Mutations in a minibinder against a Lar family protein

The binder covers a patch of strands and neighbouring loops on a Lar family restriction alleviation protein from Betaproteobacteria. This surface mixes aromatic and aliphatic side chains with polar groups, exposed backbone and several positive charges.

The target sequence is: MLNSRPYQSKPSTNDSEPQPCPKCGSKPEVTKAGSNRCWVQCSKFGKNGNCSAISQQGTTKKEAIVLWNKLK

The starting binder, a helical protein of 92 residues, is: SMLARALLRVMRRIERLIAAGQPERHFPMDPVARNIDRFAEMSPRMIRRLLRRTRRVLRRLRRARRRMPGARNIDQWITFLENIYGILMEAL

The predicted pose of the binder on its target:
């Protein structure tokens, strides 16, 4: 039934698991700050391999993972 | 506070690397990156000071991005500081 309903929102990225860091391939880490702020950053963020990969904030873990999976 | 000083150090290092033409250079940011949830504990006066400095550094990063379009760290430093900016704004 693909394309049977035009203008319906499409999945833009998955939200079930964060991809490996698109810059260096290391494991991603979900970070929470306060009650409603989440983002994902590379486990090597600010350390080895000149990695600074980090997503924009979401209000939930799922939103943060979507934002992270949009990184290239 | 210790976290505020750490953030100021990170921003100064970013400014120095950009001025030296070395935006791909690694430096540690762990004290800030691992303690972001604690910015809400700072006084409003400190928060406003950090907001002013963060806005300034973001402007410099955006200008540097135009000069050095192949420097991926610049985009990611912008995202990091935009995340911090949002936390600071909501903590006021």
């Amino acid at each position: 039934m693909l394309n049977s309903r035009p203008y319906q929102s499409k999945p833009s990225t998955n939200d079930s698991e964060p991809q490996p860091c698109p810059k260096c391939g290391s494991k991603p880490e979900v970070t929470k700050a306060g009650s409603n702020r989440c983002w994902v950053q590379c486990s090597k963020f600010g350390k080895n391999g000149n990695c600074s990969a980090i997503s924009q904030q979401g209000t939930t873990k799922k939103e943060a993972i979507v934002l992270w999976n949009k990184l290239k | 506070s210790m976290l505020a000083r750490a953030l100021l150090r990170v921003m100064r290092r970013i400014e120095r690397l950009i001025a030296a033409g070395q935006p791909e250079r690694h430096f540690p940011m762990d004290p800030v990156a691992r303690n972001i949830d604690r910015f809400a504990e700072m006084s409003p006066r400190m928060i406003r000071r950090l907001l002013r400095r963060t806005r300034r550094v973001l402007r410099r990063l955006r200008r540097a991005r135009r000069r050095m379009p192949g420097a991926r760290n610049i985009d990611q430093w912008i995202t990091f500081l935009e995340n911090i900016y949002g936390i600071l704004m909501e903590a006021l």

All structures and binding effects described here come from computation, and none is an experimental result. The binder meets the target through its second and fourth helices and the loop preceding the second. Each mutant is made from the running best, initially the starting binder, and is compared with it.

D30S changes binder Asp30 in helix 2, which lies against target Lys47 and forms a salt bridge with it. The mutation is predicted to be neutral and is not kept. The mutant cannot be placed reliably on the target, but the result suggests that this charge pair adds little.

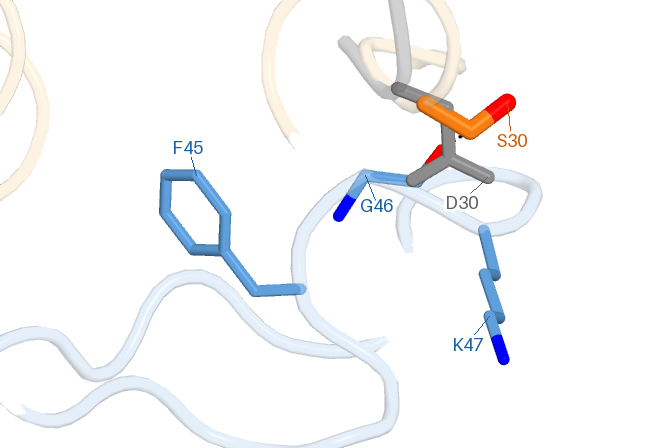
D30S near target Phe45, Gly46 and Lys47, with the old side chain in gray, the new one in orange and target residues in blue. Dashes in these pictures mark polar contacts in a single prediction; the text goes by what most predictions agree on, which may be fewer bonds.

N73D/F80I alters helix 4, where Asn73 hydrogen-bonds to target Ser52 and Phe80 rests on target Phe45 and Ile54. The predicted effect is negative, and the pair is dropped. The bound arrangement is uncertain. Isoleucine may cover the hydrophobic patch less well than a ring, though the new charge could also be responsible.

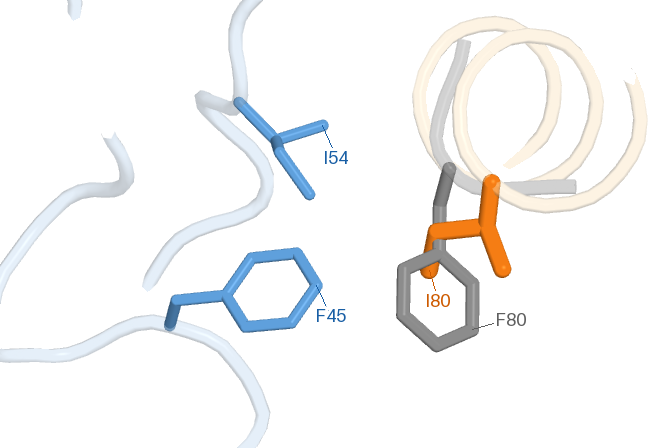
F80I beside target Phe45 and Ile54.

E90Y replaces the glutamate near the end of helix 4 that pairs with target Arg37. This mutant underperforms in silico and is set aside. With no dependable structure, one can only suggest that a bulky ring fits this site poorly.

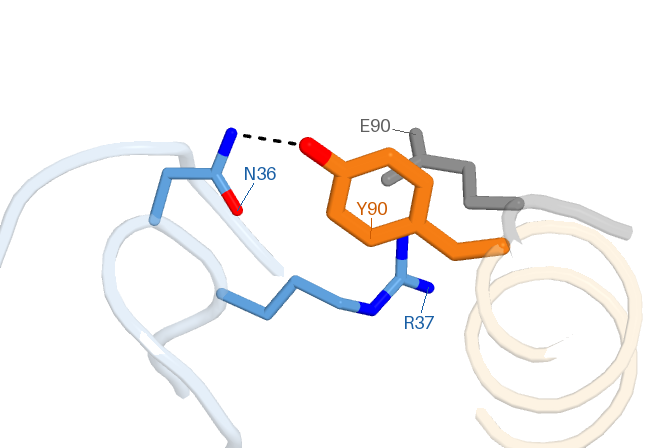
E90Y near target Asn36 and Arg37.

P28H changes a binder loop proline that only grazes target Gly46. It is predicted to be harmless but brings no gain, so proline stays. The histidine's contacts are unresolved, although little change is plausible at so peripheral a position.

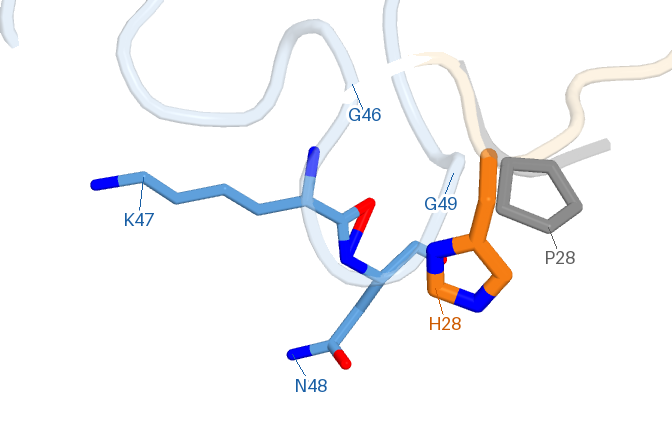
P28H alongside target Gly46, Lys47, Asn48 and Gly49.

R72E/E90D reverses the charge of binder Arg72, which has no stable partner, and shortens the acid paired with target Arg37. The combination is predicted to be helpful and becomes the running best. Glu72, on helix 4, forms a salt bridge with target Lys23, while binder Asp90 keeps the bridge to Arg37 and also lies against it. Removing a positive charge near a lysine may help, but the two contributions cannot be separated.

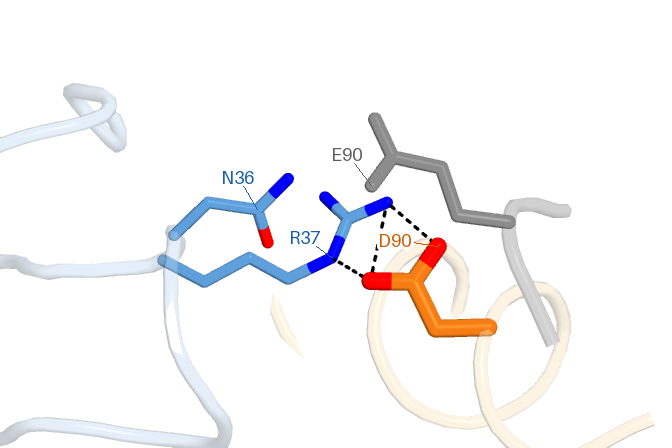
E90D with target Asn36 and Arg37.

I36M/D90K changes Ile36 in helix 2, which touches target Thr31, Ala33 and Trp39, along with the aspartate facing target Arg37. The pair is predicted to be strongly deleterious and is rejected. No trustworthy pose emerges. Lysine would be expected to repel the arginine, and methionine may be too long for its site.

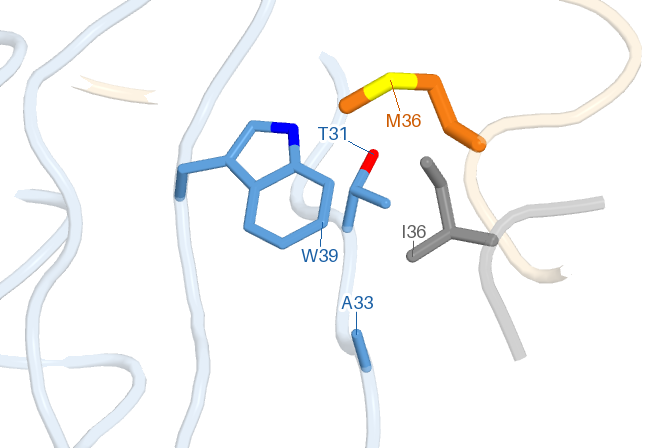
I36M against target Thr31, Ala33 and Trp39.

N83D/D90G replaces that same aspartate and binder Asn83, which contacts target Trp39 and hydrogen-bonds to target Gln57 and the Ser55 backbone. The predicted effect is strongly negative, so the running best stands. The geometry is uncertain, but aspartate cannot donate hydrogen bonds as an amide side chain does, and glycine may loosen helix 4.

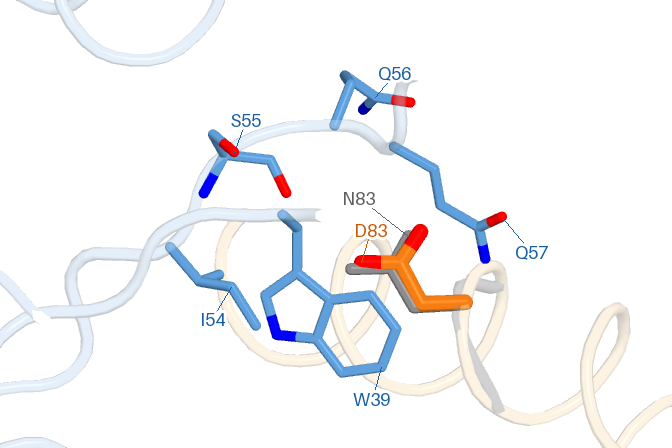
N83D, overlaid on the earlier design's pose, with target Trp39, Ser55 and Gln57.

D30N/D37N turns two helix 2 acids into amides. In the running best, Asp30 leans on target Lys47 and Asp37 has no lasting contact. The mutant outperforms in silico, and both mutations are carried forward. Binder Asn30 stays against Lys47, while Asn37 hydrogen-bonds to the backbone of target Lys32 and Gly34. Those bonds are a plausible source of the gain, although neither mutation is tested alone.

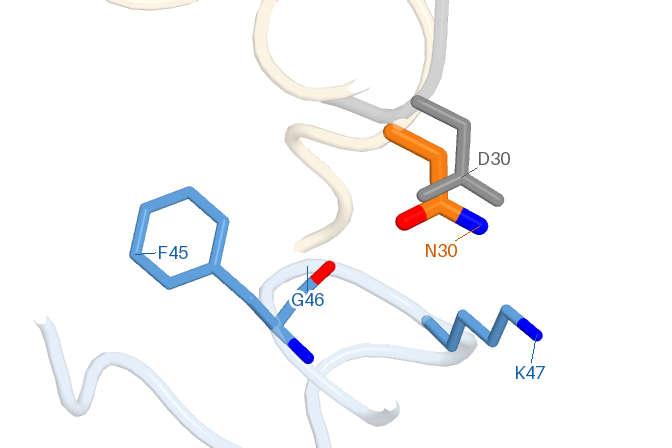
D30N near target Phe45, Gly46 and Lys47.

H26Q/E72S changes the binder loop's His26, lying against target Gly49, Asn50 and Cys51, and the glutamate paired with target Lys23. Together they are predicted to be neutral and are not adopted. Binder Gln26 still meets Asn50, whereas Ser72 hardly reaches Lys23. That salt bridge therefore seems dispensable, unless the glutamine compensates for its loss.

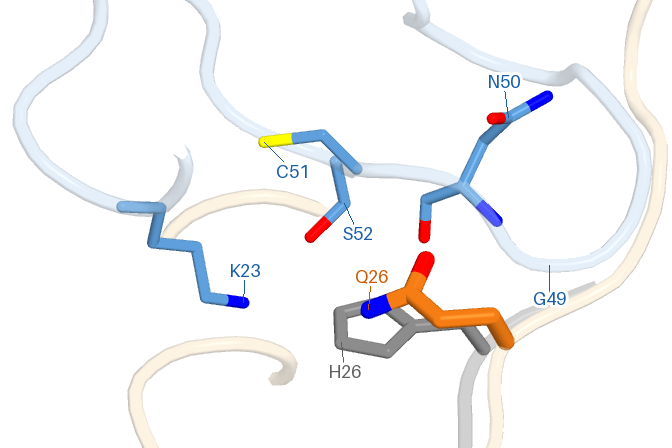
H26Q beside target Gly49, Asn50 and Cys51.

A33I enlarges the binder's Ala33, which sits in helix 2 against target Phe45. It is predicted to be strongly beneficial and joins the running best. Isoleucine keeps that contact, and binder Arg34 no longer lies close to the like-charged target Lys47. A larger hydrophobic side chain probably fills the space beside the ring more completely.

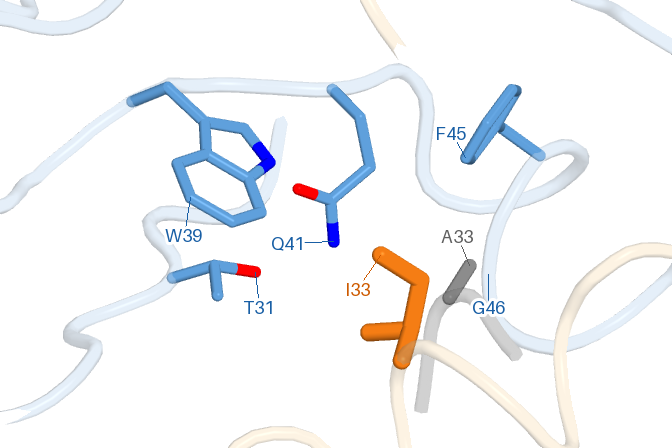
A33I among target Thr31, Trp39, Gln41 and Phe45.

E82D/N83D changes neighbours in helix 4. Glu82 only brushes target Gln57, while Asn83 touches target Trp39 and bonds to the backbone of Ser55 and Gln57. This mutant underperforms badly in silico and is discarded. Its placement is unreliable, but another large loss involving N83D suggests that the amide matters, without clearing E82D.

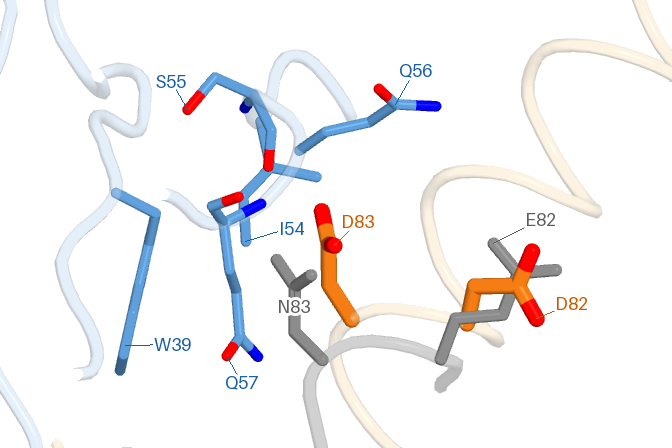
E82D/N83D near target Trp39, Ser55, Gln56 and Gln57.

N37V/I87F replaces the binder asparagine bonded to target Lys32 and Gly34, and the helix 4 isoleucine resting on target Ala33 and Trp39. The pair is predicted to be very harmful and is not retained. Binder Val37 makes only a backbone-to-backbone bond with Lys32. Binder Phe87 meets target Ala33 and Gly34 but not Trp39, and binder Ile33 loses target Phe45. Both the missing amide and an oversized ring could disturb the fit.

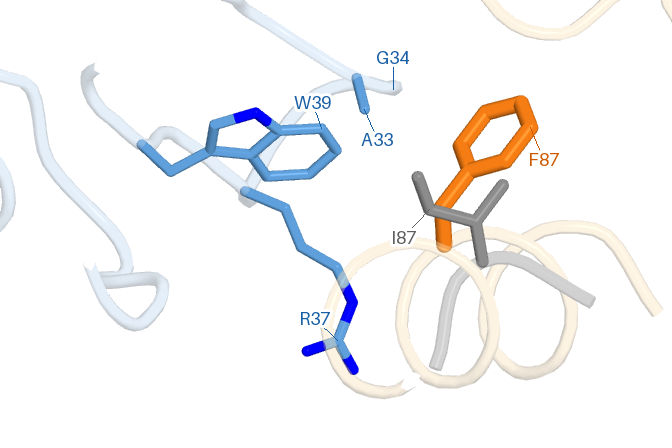
I87F with target Ala33, Gly34, Arg37 and Trp39.

D90P removes the binder acid that lies against target Arg37 and pairs with its charge. The mutation is predicted to be harmless, without a gain, and aspartate stays. Proline scarcely contacts the arginine, while new contacts appear elsewhere, including binder Phe39 with target Gly34. The salt bridge thus appears optional, and proline is probably tolerated because the helix is almost at its end.

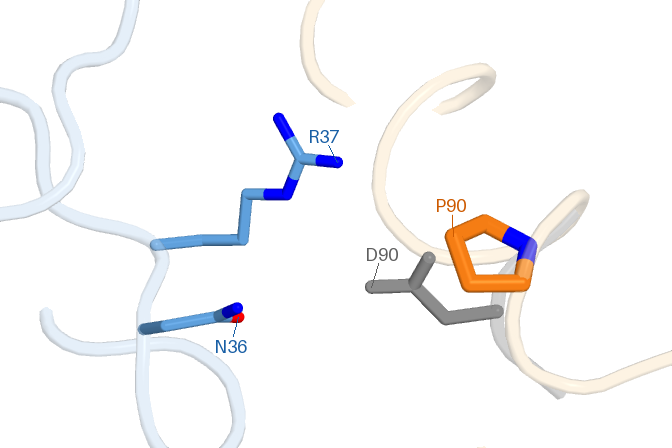
D90P near target Asn36 and Arg37.

Q76G removes a helix 4 side chain that touches target Ser52 and Ala53 and hydrogen-bonds to the latter's backbone. The predicted effect is positive, making this the running best. Glycine only skims target Phe45, Ser52 and Ile54, and binder Ile33 shifts from target Phe45 to Gln41. These contacts do not explain the gain, though less bulk might let the helices settle differently.

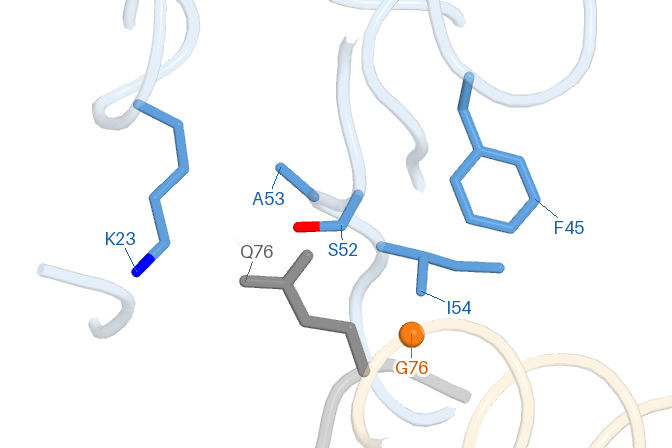
Q76G beside target Phe45, Ser52, Ala53 and Ile54.

H26Y changes the binder histidine that now touches target Gly49 and Asn50 and bonds to the Gly49 backbone. In silico the mutant performs about as well as the running best, which is unchanged. Tyrosine bonds to the backbone of target Gly46 and lies against Gly46, Gly49 and Cys51, apparently an even exchange.

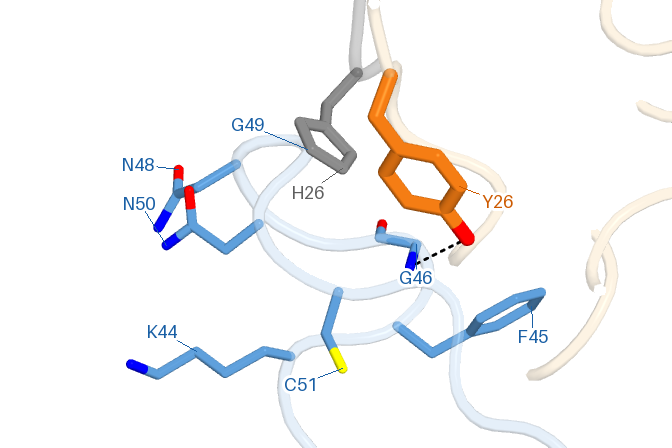
H26Y with target Gly46, Gly49, Asn50 and Cys51.

N37Q/T79F lengthens the binder amide bonded to target Lys32 and Gly34 and replaces helix 4's Thr79, which rests on target Ile54 and Gln56. The pair is predicted to be deleterious and is dropped. Glutamine preserves the bonds and phenylalanine adds target Ser55, but binder Ile33 and Ile36 lose target Gln41 and Thr31, respectively. Extra bulk at either site may displace helix 2.

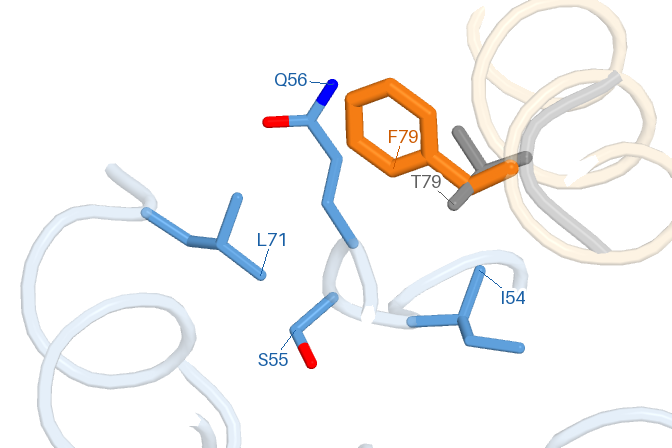
T79F against target Ile54, Ser55 and Gln56.

F80P/E82D changes the binder ring lying on target Phe45 and Ile54 and the glutamate at the fringe of target Gln57. A large negative effect is predicted, and neither mutation is kept. Both new residues retain their predecessors' partners, although helix 2 contacts shift. Proline within helix 4 probably strains the backbone and offers less hydrophobic surface, but E82D may contribute too.

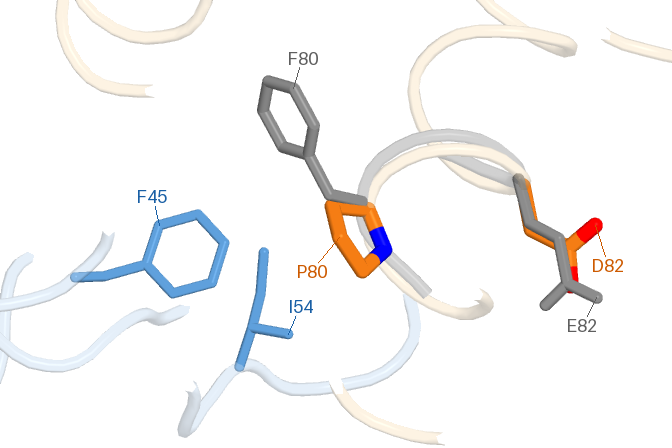
F80P/E82D with target Phe45 and Ile54.

F27V/I36V shrinks the binder loop's Phe27, in marginal contact with target Gly46 and Asn48, and binder Ile36, which touches target Thr31, Ala33 and Trp39. The mutant is predicted to be beneficial and is adopted. Val36 retains target Ala33 and Trp39, while Val27 just grazes Gly46. Binder Glu24 gains a backbone hydrogen bond to target Asn50, and binder His26 now touches Gly46 and bonds to the target's Lys47 backbone. The loop may seat better, though neither mutation can be credited alone.

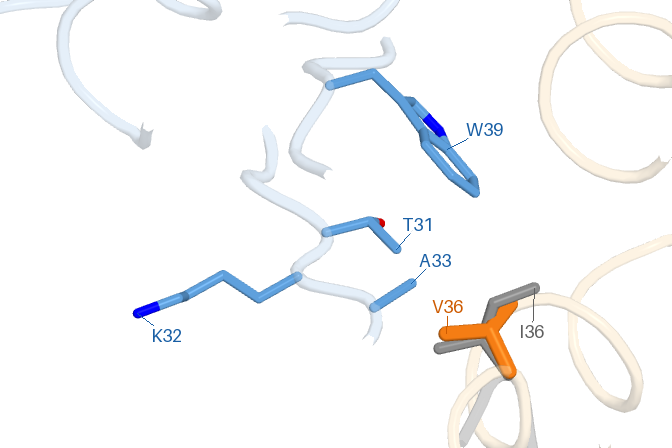
I36V near target Thr31, Lys32, Ala33 and Trp39.

The best design overall carries F27V/D30N/A33I/I36V/D37N/R72E/Q76G/E90D and far outperforms the starting binder in silico, with a confidently modelled interface.

Its sequence is: SMLARALLRVMRRIERLIAAGQPERHVPMNPVIRNVNRFAEMSPRMIRRLLRRTRRVLRRLRRARRRMPGAENIDGWITFLENIYGILMDAL

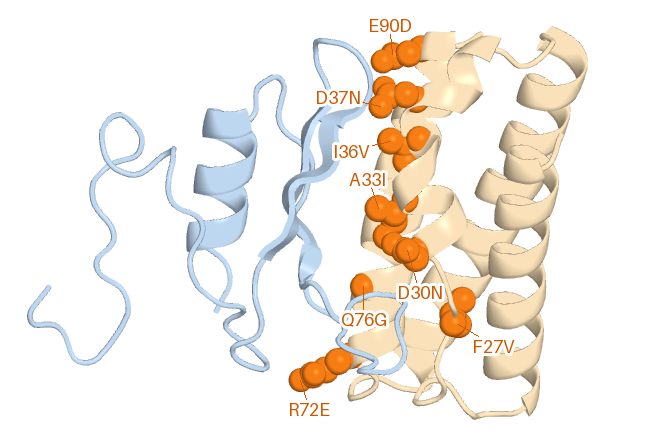
The final complex, with the target in pale blue, the binder in pale orange and side chains that differ from the start as orange spheres.

The predictions favor a binder that covers the target's hydrophobic surface with carefully sized side chains. Binder Ile33, near target Phe45 and Gln41, has the clearest support from a single mutation. Binder Val36 and Ile87 cover target Ala33 and Trp39, while binder Thr79 and Phe80 meet target Ile54, with Phe80 also reaching Phe45. At nearby binder position 76, glycine is preferred to glutamine.

Around this centre, the favored binder offers asparagines at positions 37 and 83 to the target's backbone. Its acids at 72 and 90 complement target Lys23 and Arg37, although neither salt bridge appears essential, and its positions 26, 28 and 30 tolerate the changes tried. The predictions argue against tyrosine at binder position 90 and, on the weaker evidence of paired mutations, against lysine or glycine there, aspartate at 83, replacing Phe80, and aromatic bulk at 79 or 87.